# Minibinder variants against the VC_1348 response regulatory domain

The target is the response regulatory domain of the probable cyclic di-GMP phosphodiesterase VC_1348 from Vibrio cholerae serotype O1.

Target sequence: TILIVDDSPDNIAFMSQGLAQYYRIKAARSGKVALEILAQYPIDLVLLDIVMPEMSGYEVINQIKHNPHTEHIPVIFLTGKSNPEDEQLGFELGAVDYVFKPVSIPLLKSRVHTHL

Starting minibinder: MSEEEEKEVIEEAKKVFREFFKEYLEKNGIKEIEAKIENGYLNVIFKRKNPLTFILSFEQFEELKKELKERQ

In silico complex, binder last:
């Protein structure tokens, strides 16, 4: 099961269109709901938008990686920024990869496959 | 929340999601939507071989309804 975390319903739909051939998908529009899903359901990989209202993707990954029950779950960031400081911070916080927006579906599928 | 209120929210959620994601559902051949309330959250399921499940708070559902109206 893949968890997609993105405030935009259109982005969730777009990414799920490419992934649903292969994976069950759960979707959350906020970091808070994403963390509740991770506490209640088995999740194999998280696609995590960095820029979200209220709780950023950085705050979400920090909580994921500091919880023994979820720290093993690979997290791939979705980012509109191509700035080296942001990439380094994400990897230091425990992300395994990045996908730049606008999302390329073939690239997204390849990155998800690599880290499962 | 009473069982009657839950049933009303569930039926409303199916209608809202079908309208909001009409193009997505048609493009992907998805004919059946299921909804339930689980652990205090609304779950809306696009039924297919590999399901797509949206999990929302009730506040987020109200926000989605407002977003739908703004698109019309």
């Amino acid at each position: 099961t893949i968890l997609i975390v993105d405030d935009s319903p259109d982005n969730i739909a777009f990414m799920s269109q490419g992934l649903a051939q292969y994976y069950r998908i759960k979707a959350a529009r906020s970091g808070k709901v994403a963390l509740e899903i991770l506490a209640q359901y088995p999740i194999d990989l998280v696609l995590l938008d960095i820029v979200m209202p209220e709780m950023s993707g950085y705050e979400v990954i920090n909580q994921i990686k500091h919880n023994p029950h979820t720290e093993h779950i690979p997290v791939i960031f979705l980012t509109g920024k191509s700035n080296p400081e942001d990439e380094q911070l994400g990897f230091e916080l425990g992300a395994v990869d990045y996908v730049f927006k606008p999302v390329s579906i073939p690239l997204l599928k390849s990155r998800v496959h690599t880290h499962l | 929340m009473s069982e009657e209120e839950e049933k009303e929210v569930i039926e409303e959620a199916k209608k809202v999601f079908r309208e909001f994601f009409k193009e997505y559902l048609e493009k992907n051949g998805i004919k059946e939507i299921e909804a339930k309330i689980e652990n205090g959250y609304l779950n809306v399921i696009f039924k297919r071989k590999n399901p797509l499940t949206f999990i929302l708070s009730f506040e987020q559902f109200e926000e989605l309804k407002k977003e739908l109206k703004e698109r019309q």

All structures and binding effects here are computed predictions, and none has been measured.

## 1. N43H, L52W, Q60E

Predicted binding after the binder changes N43H, L52W and Q60E is tentatively reduced. On the binder's third strand, W52 keeps leucine's contacts with target S16 and I25, adds I12 and A13, and hydrogen-bonds to S16, while binder Y24 loses its own bond to that serine. H43 packs against target Y41, and E60 retains the hydrogen bond to target S30. The broader contact does not explain the setback. The starting design remains the parent sequence, the best so far.

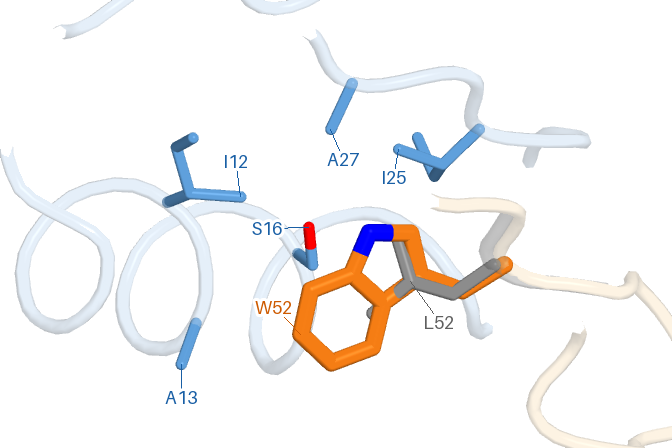
L52W near target I12, A13, S16 and I25, with the old side chain gray, the new one orange and target residues blue. Only one of the repeated predictions is pictured each time, with dashes for its possible hydrogen bonds; the text follows the consensus of the predictions, so the two can differ.

## 2. Y24F, Q60E

The modelled interface after Y24F and Q60E is plausibly more stable. F24, in the first helix, still lies against target A13 and Q17 but lacks the hydroxyl that bonded to S16. E60, in the second helix, keeps the bond to target S30 and may benefit from the positive charge of neighboring R29. Neither change can take the credit alone, and both enter the parent sequence.

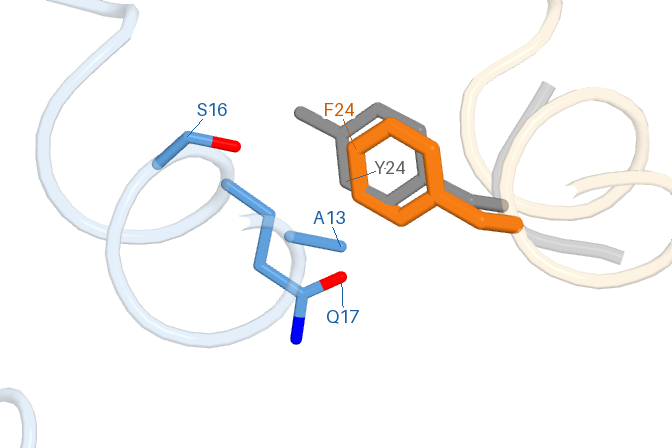
Y24F beside target A13, S16 and Q17.

## 3. F24Y, E67T

With F24Y and E67T in place, predicted binding falls. Y24 regains its hydrogen bond to target S16, but the short, neutral T67 cannot replace the second helix's salt bridge to target R29. Losing that charge pair is a likely cost, though the restored hydroxyl may also contribute. The parent sequence keeps F24 and E67.

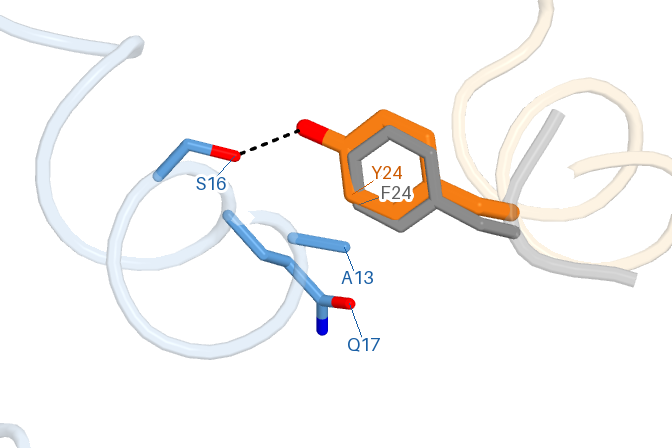
F24Y beside target A13, S16 and Q17.

## 4. F21L, K27R

Computed binding after F21L and K27R is tentatively reduced. Both sit in the first helix. L21 covers target P9 and A13, as phenylalanine does, and also reaches D10, while R27, like lysine, only grazes target Q17. The contacts offer no clear cause, although a flat ring may fit this surface better than a branched chain. Neither change is kept.

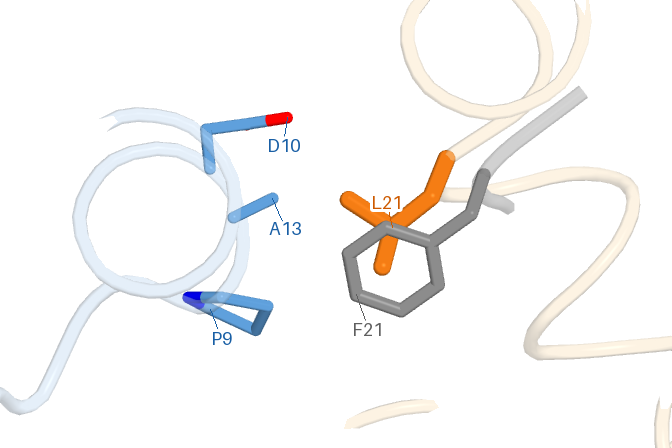
F21L near target P9, D10 and A13.

## 5. N50E, P51W, L64E

The predicted interface after N50E, P51W and L64E is plausibly far less stable, and no reliable bound arrangement emerges. In the parent sequence, loop residue N50 hydrogen-bonds to the backbone of target A20 and Q21, and P51 rests against target R24 while pairing with the I25 backbone. Replacing both could disrupt the entry to the third strand. L64E also puts charge at a helical position skimming target P9 and R29. All are discarded.

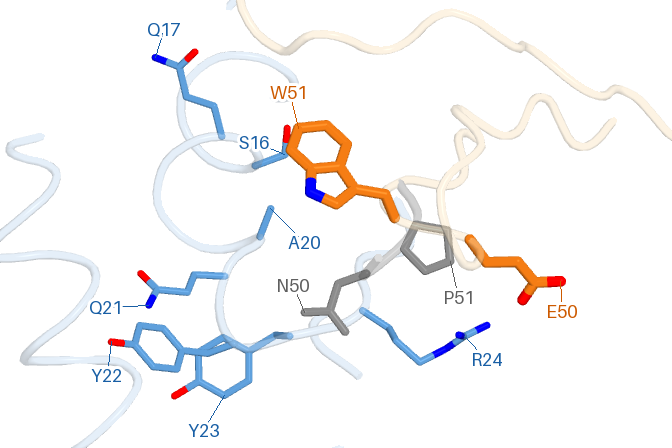
N50E and P51W overlaid on the parent's pose, near target A20, Q21, Y23 and R24.

## 6. F20L, L64R

With F20L and L64R in place, predicted binding falls sharply. The smaller L20 loses the first helix's ring contact with target P9. R64 presses against target R29, bringing positive charges together, and binder R71 loses its salt bridge to target D10. Lost packing and repulsion could both contribute. The parent sequence stands.

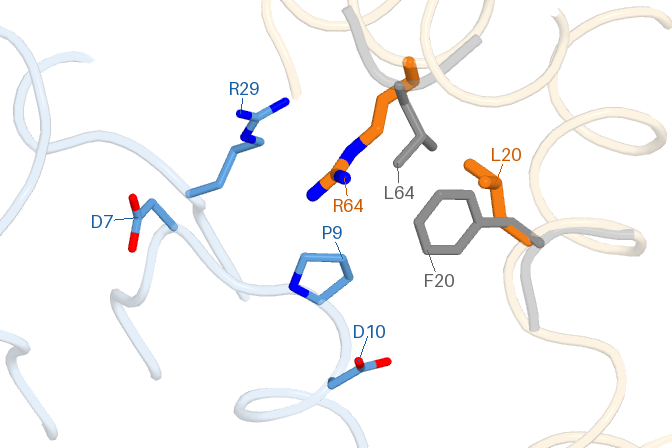
L64R and F20L near target P9, D10 and R29.

## 7. N43H, R48G, L52W

Predicted binding after N43H, R48G and L52W is tentatively improved. W52 spreads over target I12, A13, S16, A20 and I25 and hydrogen-bonds to Q17. H43, on the second strand, packs against target Y41. In the loop, G48 gives up arginine's contact with target A20, and N50 loses its bonds to the target backbone. Binder F54 gains contact with target P9 and R29.

This sequence differs from variant 1 only by F24 and G48, so one or both may let the large indole settle more favorably. All three changes join the parent sequence.

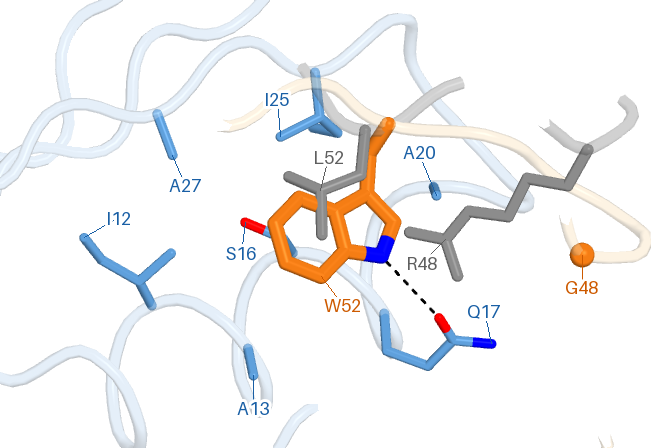
L52W and R48G near target I12, A13, S16, Q17, A20 and I25.

## 8. Y41H, I55V

The modelled interface after Y41H and I55V is plausibly as stable as before. On the second strand, H41 preserves packing against target V33 and E36 and adds a hydrogen bond to E36, while binder N39 loses its bond to target Q40. The shorter V55 loses target K26 but keeps I37 and the backbone bond to A27. These shifts may be minor or may cancel. The parent sequence is retained.

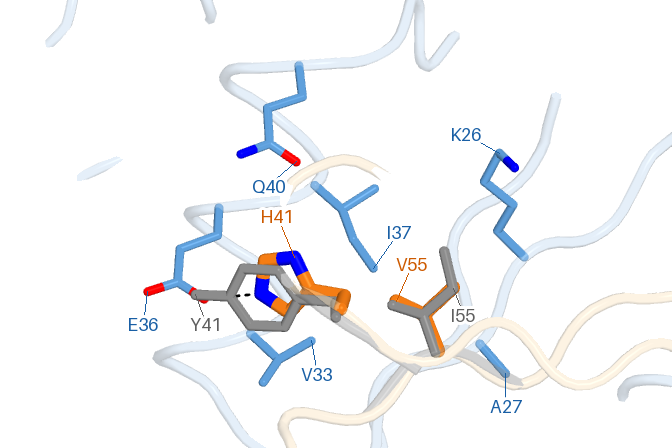
I55V and Y41H near target K26, A27, V33, E36 and I37.

## 9. N50W, I55W, E60N

With N50W, I55W and E60N in place, predicted binding falls steeply, leaving no dependable model of the complex. Bulky rings replace N50, beside target A20 and Q21, and I55, which fits between target K26 and I37. Crowding at position 55 could pry apart the paired strands, and N60 removes a negative charge near target R29. The causes cannot be separated, and nothing is carried forward.

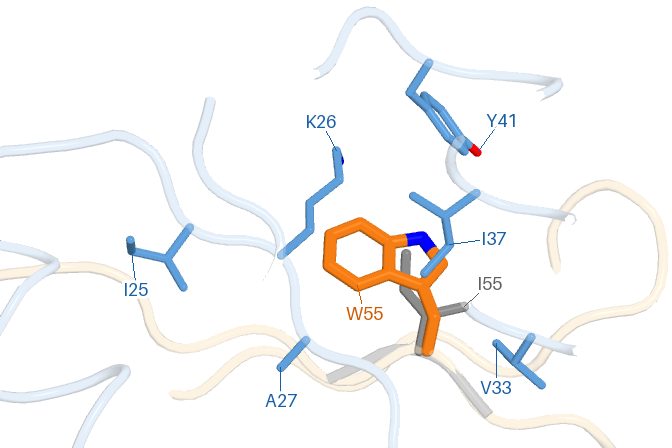
I55W overlaid on the parent's pose, near target K26, A27, V33 and I37.

## 10. F54Y, L64F

Computed binding after F54Y and L64F is tentatively reduced. On the third strand, Y54 keeps target P9 and I12 but loses R29, and its hydroxyl finds no hydrogen-bond partner on the target. F64 contacts target P9 just as leucine does, adding bulk without a new partner. Either could strain the packing around the proline. The parent sequence keeps F54 and L64.

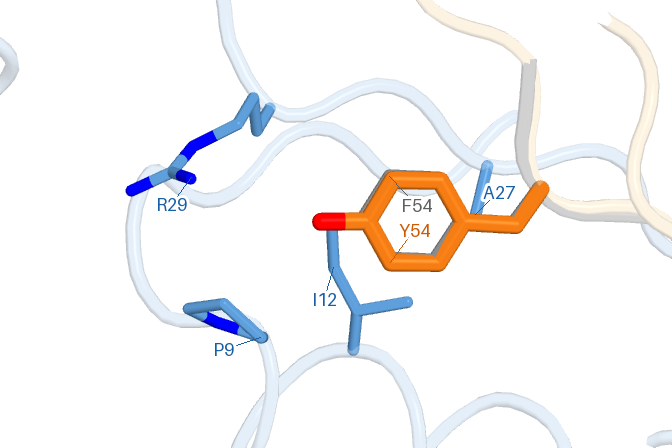
F54Y near target P9, I12, A27 and R29.

## 11. P51L, L64F

The predicted interface after P51L and L64F is plausibly less stable. L51 forms a backbone hydrogen bond with target I25, and F64 stays on P9. The first helix fares less well: binder F21, F24 and N28 lose target P9, A13 and Q17, respectively, although F24 picks up S16. L64F appears in both this variant and the last, which casts suspicion on it without isolating it. Both changes are dropped.

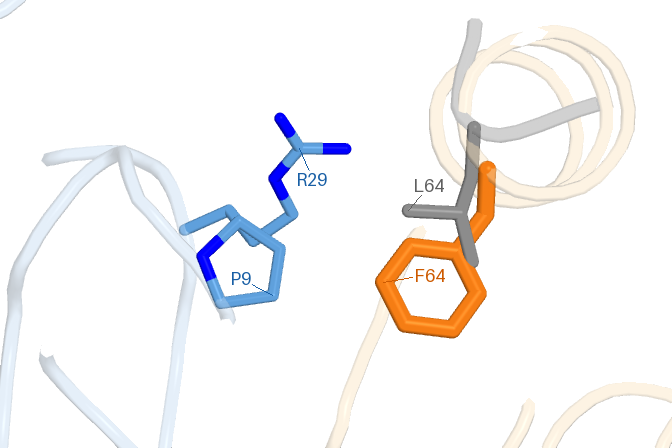
L64F beside target P9 and R29.

## 12. F21W, L56I, E60Q

With F21W, L56I and E60Q in place, predicted binding falls a long way. W21 retains target P9 and A13 and adds a hydrogen bond to D10, but binder F54 and L64 both lose P9, suggesting that the larger ring displaces its neighbors. Q60 keeps the bond to target S30 while losing its charge and its contact with R29. I56 loses a marginal contact with target V33. The parent sequence is unchanged.

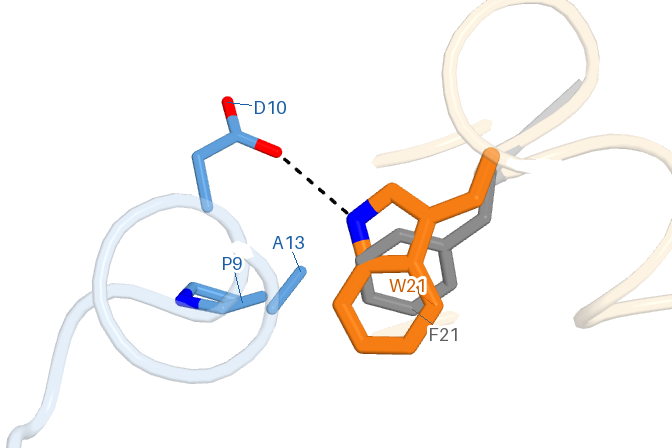
F21W near target P9, D10 and A13.

## 13. W52Y, I55D

Predicted binding after W52Y and I55D is tentatively much reduced, with no trustworthy placement of the binder. Both changes affect the strand that pairs with the target. Tyrosine offers less surface than tryptophan to the patch around target I12, A13 and I25. Aspartate sets a charge against nonpolar target I37 and is also a poor strand former. Either may be responsible, and neither is kept.

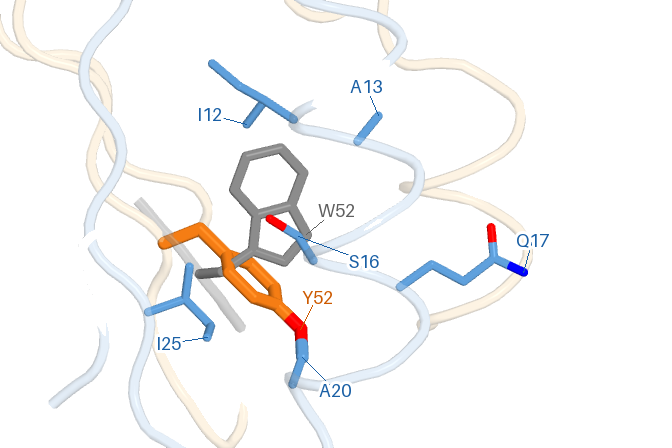
W52Y near target I12, A13, S16, Q17, A20 and I25.

## 14. I30Y, H43Y, F54R

The modelled interface after I30Y, H43Y and F54R is plausibly far less stable, and the binding geometry is unresolved. F54R is a natural suspect, since it replaces a ring lying on target P9 and I12 with a positive charge near R29. The other changes enlarge a loop residue that grazes target Q17 and the strand residue against target Y41, and may share the blame. The parent sequence stays.

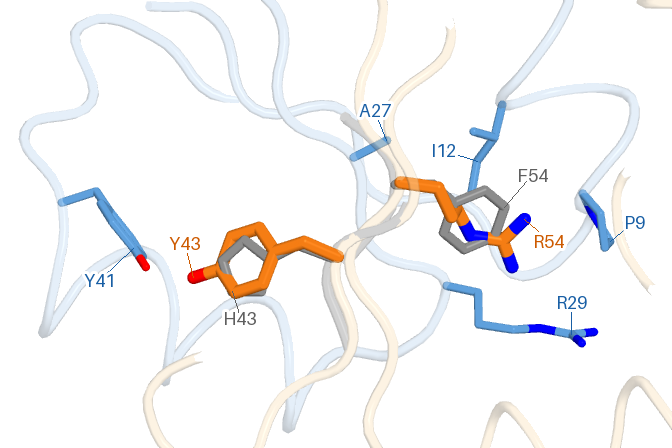
F54R and H43Y overlaid on the parent's pose, near target P9, I12, R29 and Y41.

## 15. F54P, E60K

With F54P and E60K in place, predicted binding falls sharply, and the binder has no convincing docked position. Proline removes the ring that covers target P9 and I12 and probably distorts the strand between T53 and I55, the binder residues that bond to the target backbone. K60 reverses the charge beside target R29 and S30, inviting repulsion. Both changes are set aside.

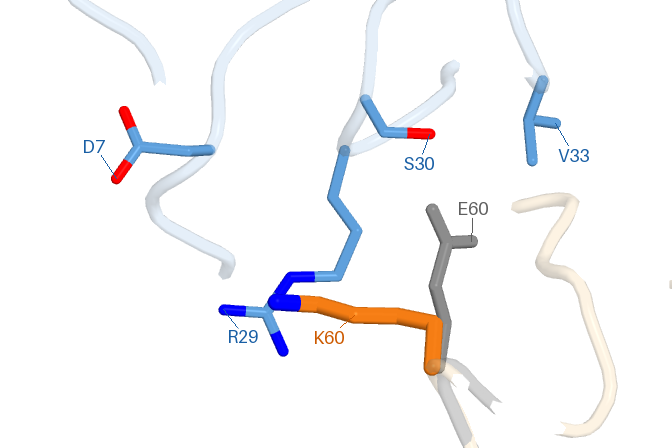
E60K overlaid on the parent's pose, near target R29 and S30.

## 16. Y41H, R71M

Predicted binding after Y41H and R71M is tentatively unchanged. As in variant 8, H41 packs on target V33 and E36 and bonds to E36, while binder N39 loses its bond to target Q40. M71 gives up the salt bridge to target D10. That pair, at the end of the second helix, may be too exposed to water to contribute much. The parent sequence is retained.

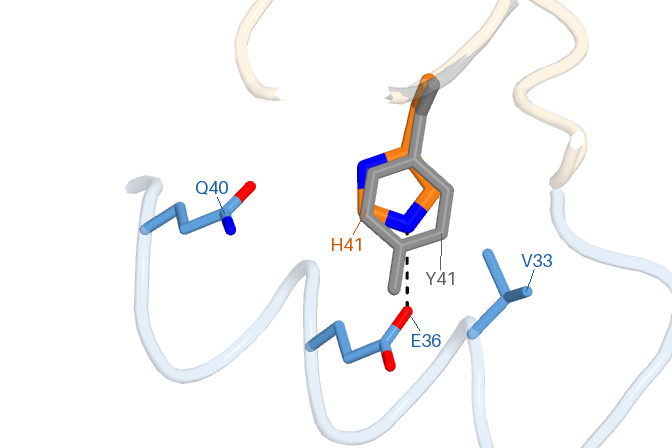
Y41H near target V33, E36 and Q40.

## 17. N28Y, Y41R

The computed interface after N28Y and Y41R is plausibly as stable as before. Y28, in the first helix, contacts target Q17 just as asparagine does. R41 exchanges ring packing on target V33 and E36 for a salt bridge to E36, apparently an even trade. Neither change enters the parent sequence.

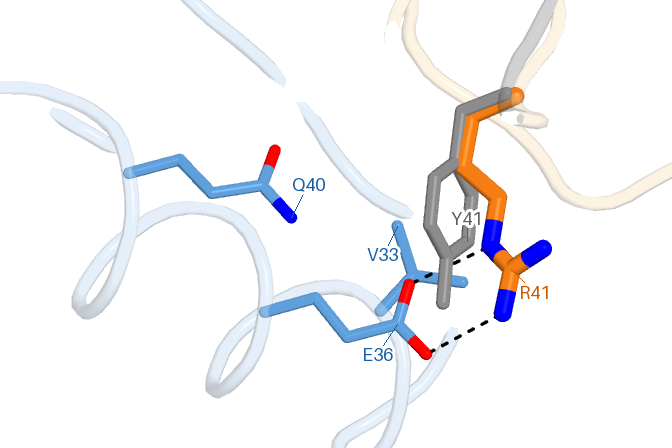
Y41R near target V33, E36 and Q40.

## 18. F20Q, Y41W

With F20Q and Y41W in place, predicted binding falls steeply. Polar Q20 loses target P9, as does binder F54. W41 keeps target V33 and E36, but binder H43 loses contact with target Y41. Position 41 has tolerated other side chains, whereas both replacements of F20 accompany large losses. This points toward F20Q, although tryptophan's bulk is not ruled out. Neither change is kept.

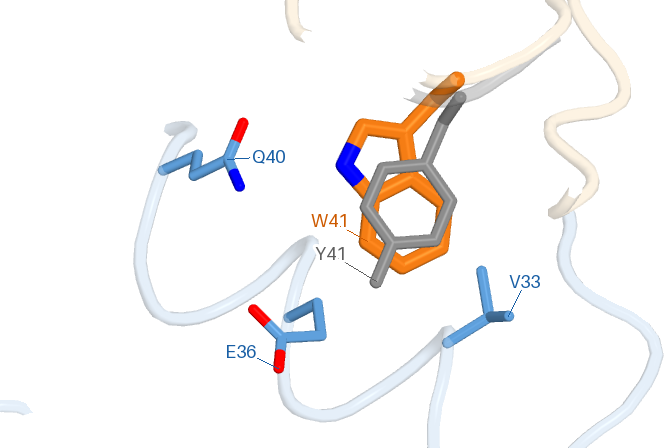
Y41W near target V33, E36 and Q40.

## The final design and what the target favors

Variant 7 is the best design overall. It carries Y24F, N43H, R48G, L52W and Q60E, has a confidently modelled interface, and is predicted to bind better than the start.

Final sequence: MSEEEEKEVIEEAKKVFREFFKEFLEKNGIKEIEAKIENGYLHVIFKGKNPWTFILSFEEFEELKKELKERQ

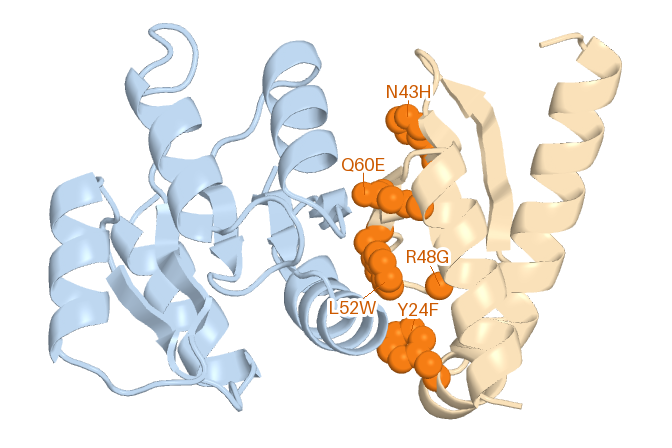
The final complex, with the target pale blue, the binder pale orange and side chains that differ from the start as orange spheres.

Because the changes come in groups, single-position preferences remain inferences. The predictions favor an intact strand, with binder T53 and I55 bonded to the backbone of target I25 and A27. Position 55 suits a branched nonpolar side chain, isoleucine or valine, against target I37.

They also favor nonpolar cover over the target helix from P9 to A20: phenylalanine at binder positions 20, 21, 24 and 54, leucine at 64, and tryptophan at 52 when accompanied by F24 and G48. Binder E60 and E67 complement target R29 and S30. Binder position 41 accepts tyrosine, histidine or arginine beside target E36, and the R71 salt bridge appears dispensable.

The predictions argue against positive charge near target R29, resized or more polar side chains around target P9, proline within the pairing strand, and bulk or charge at binder position 55. An added hydrogen bond is no guarantee of better predicted binding, particularly when the surrounding packing is lost.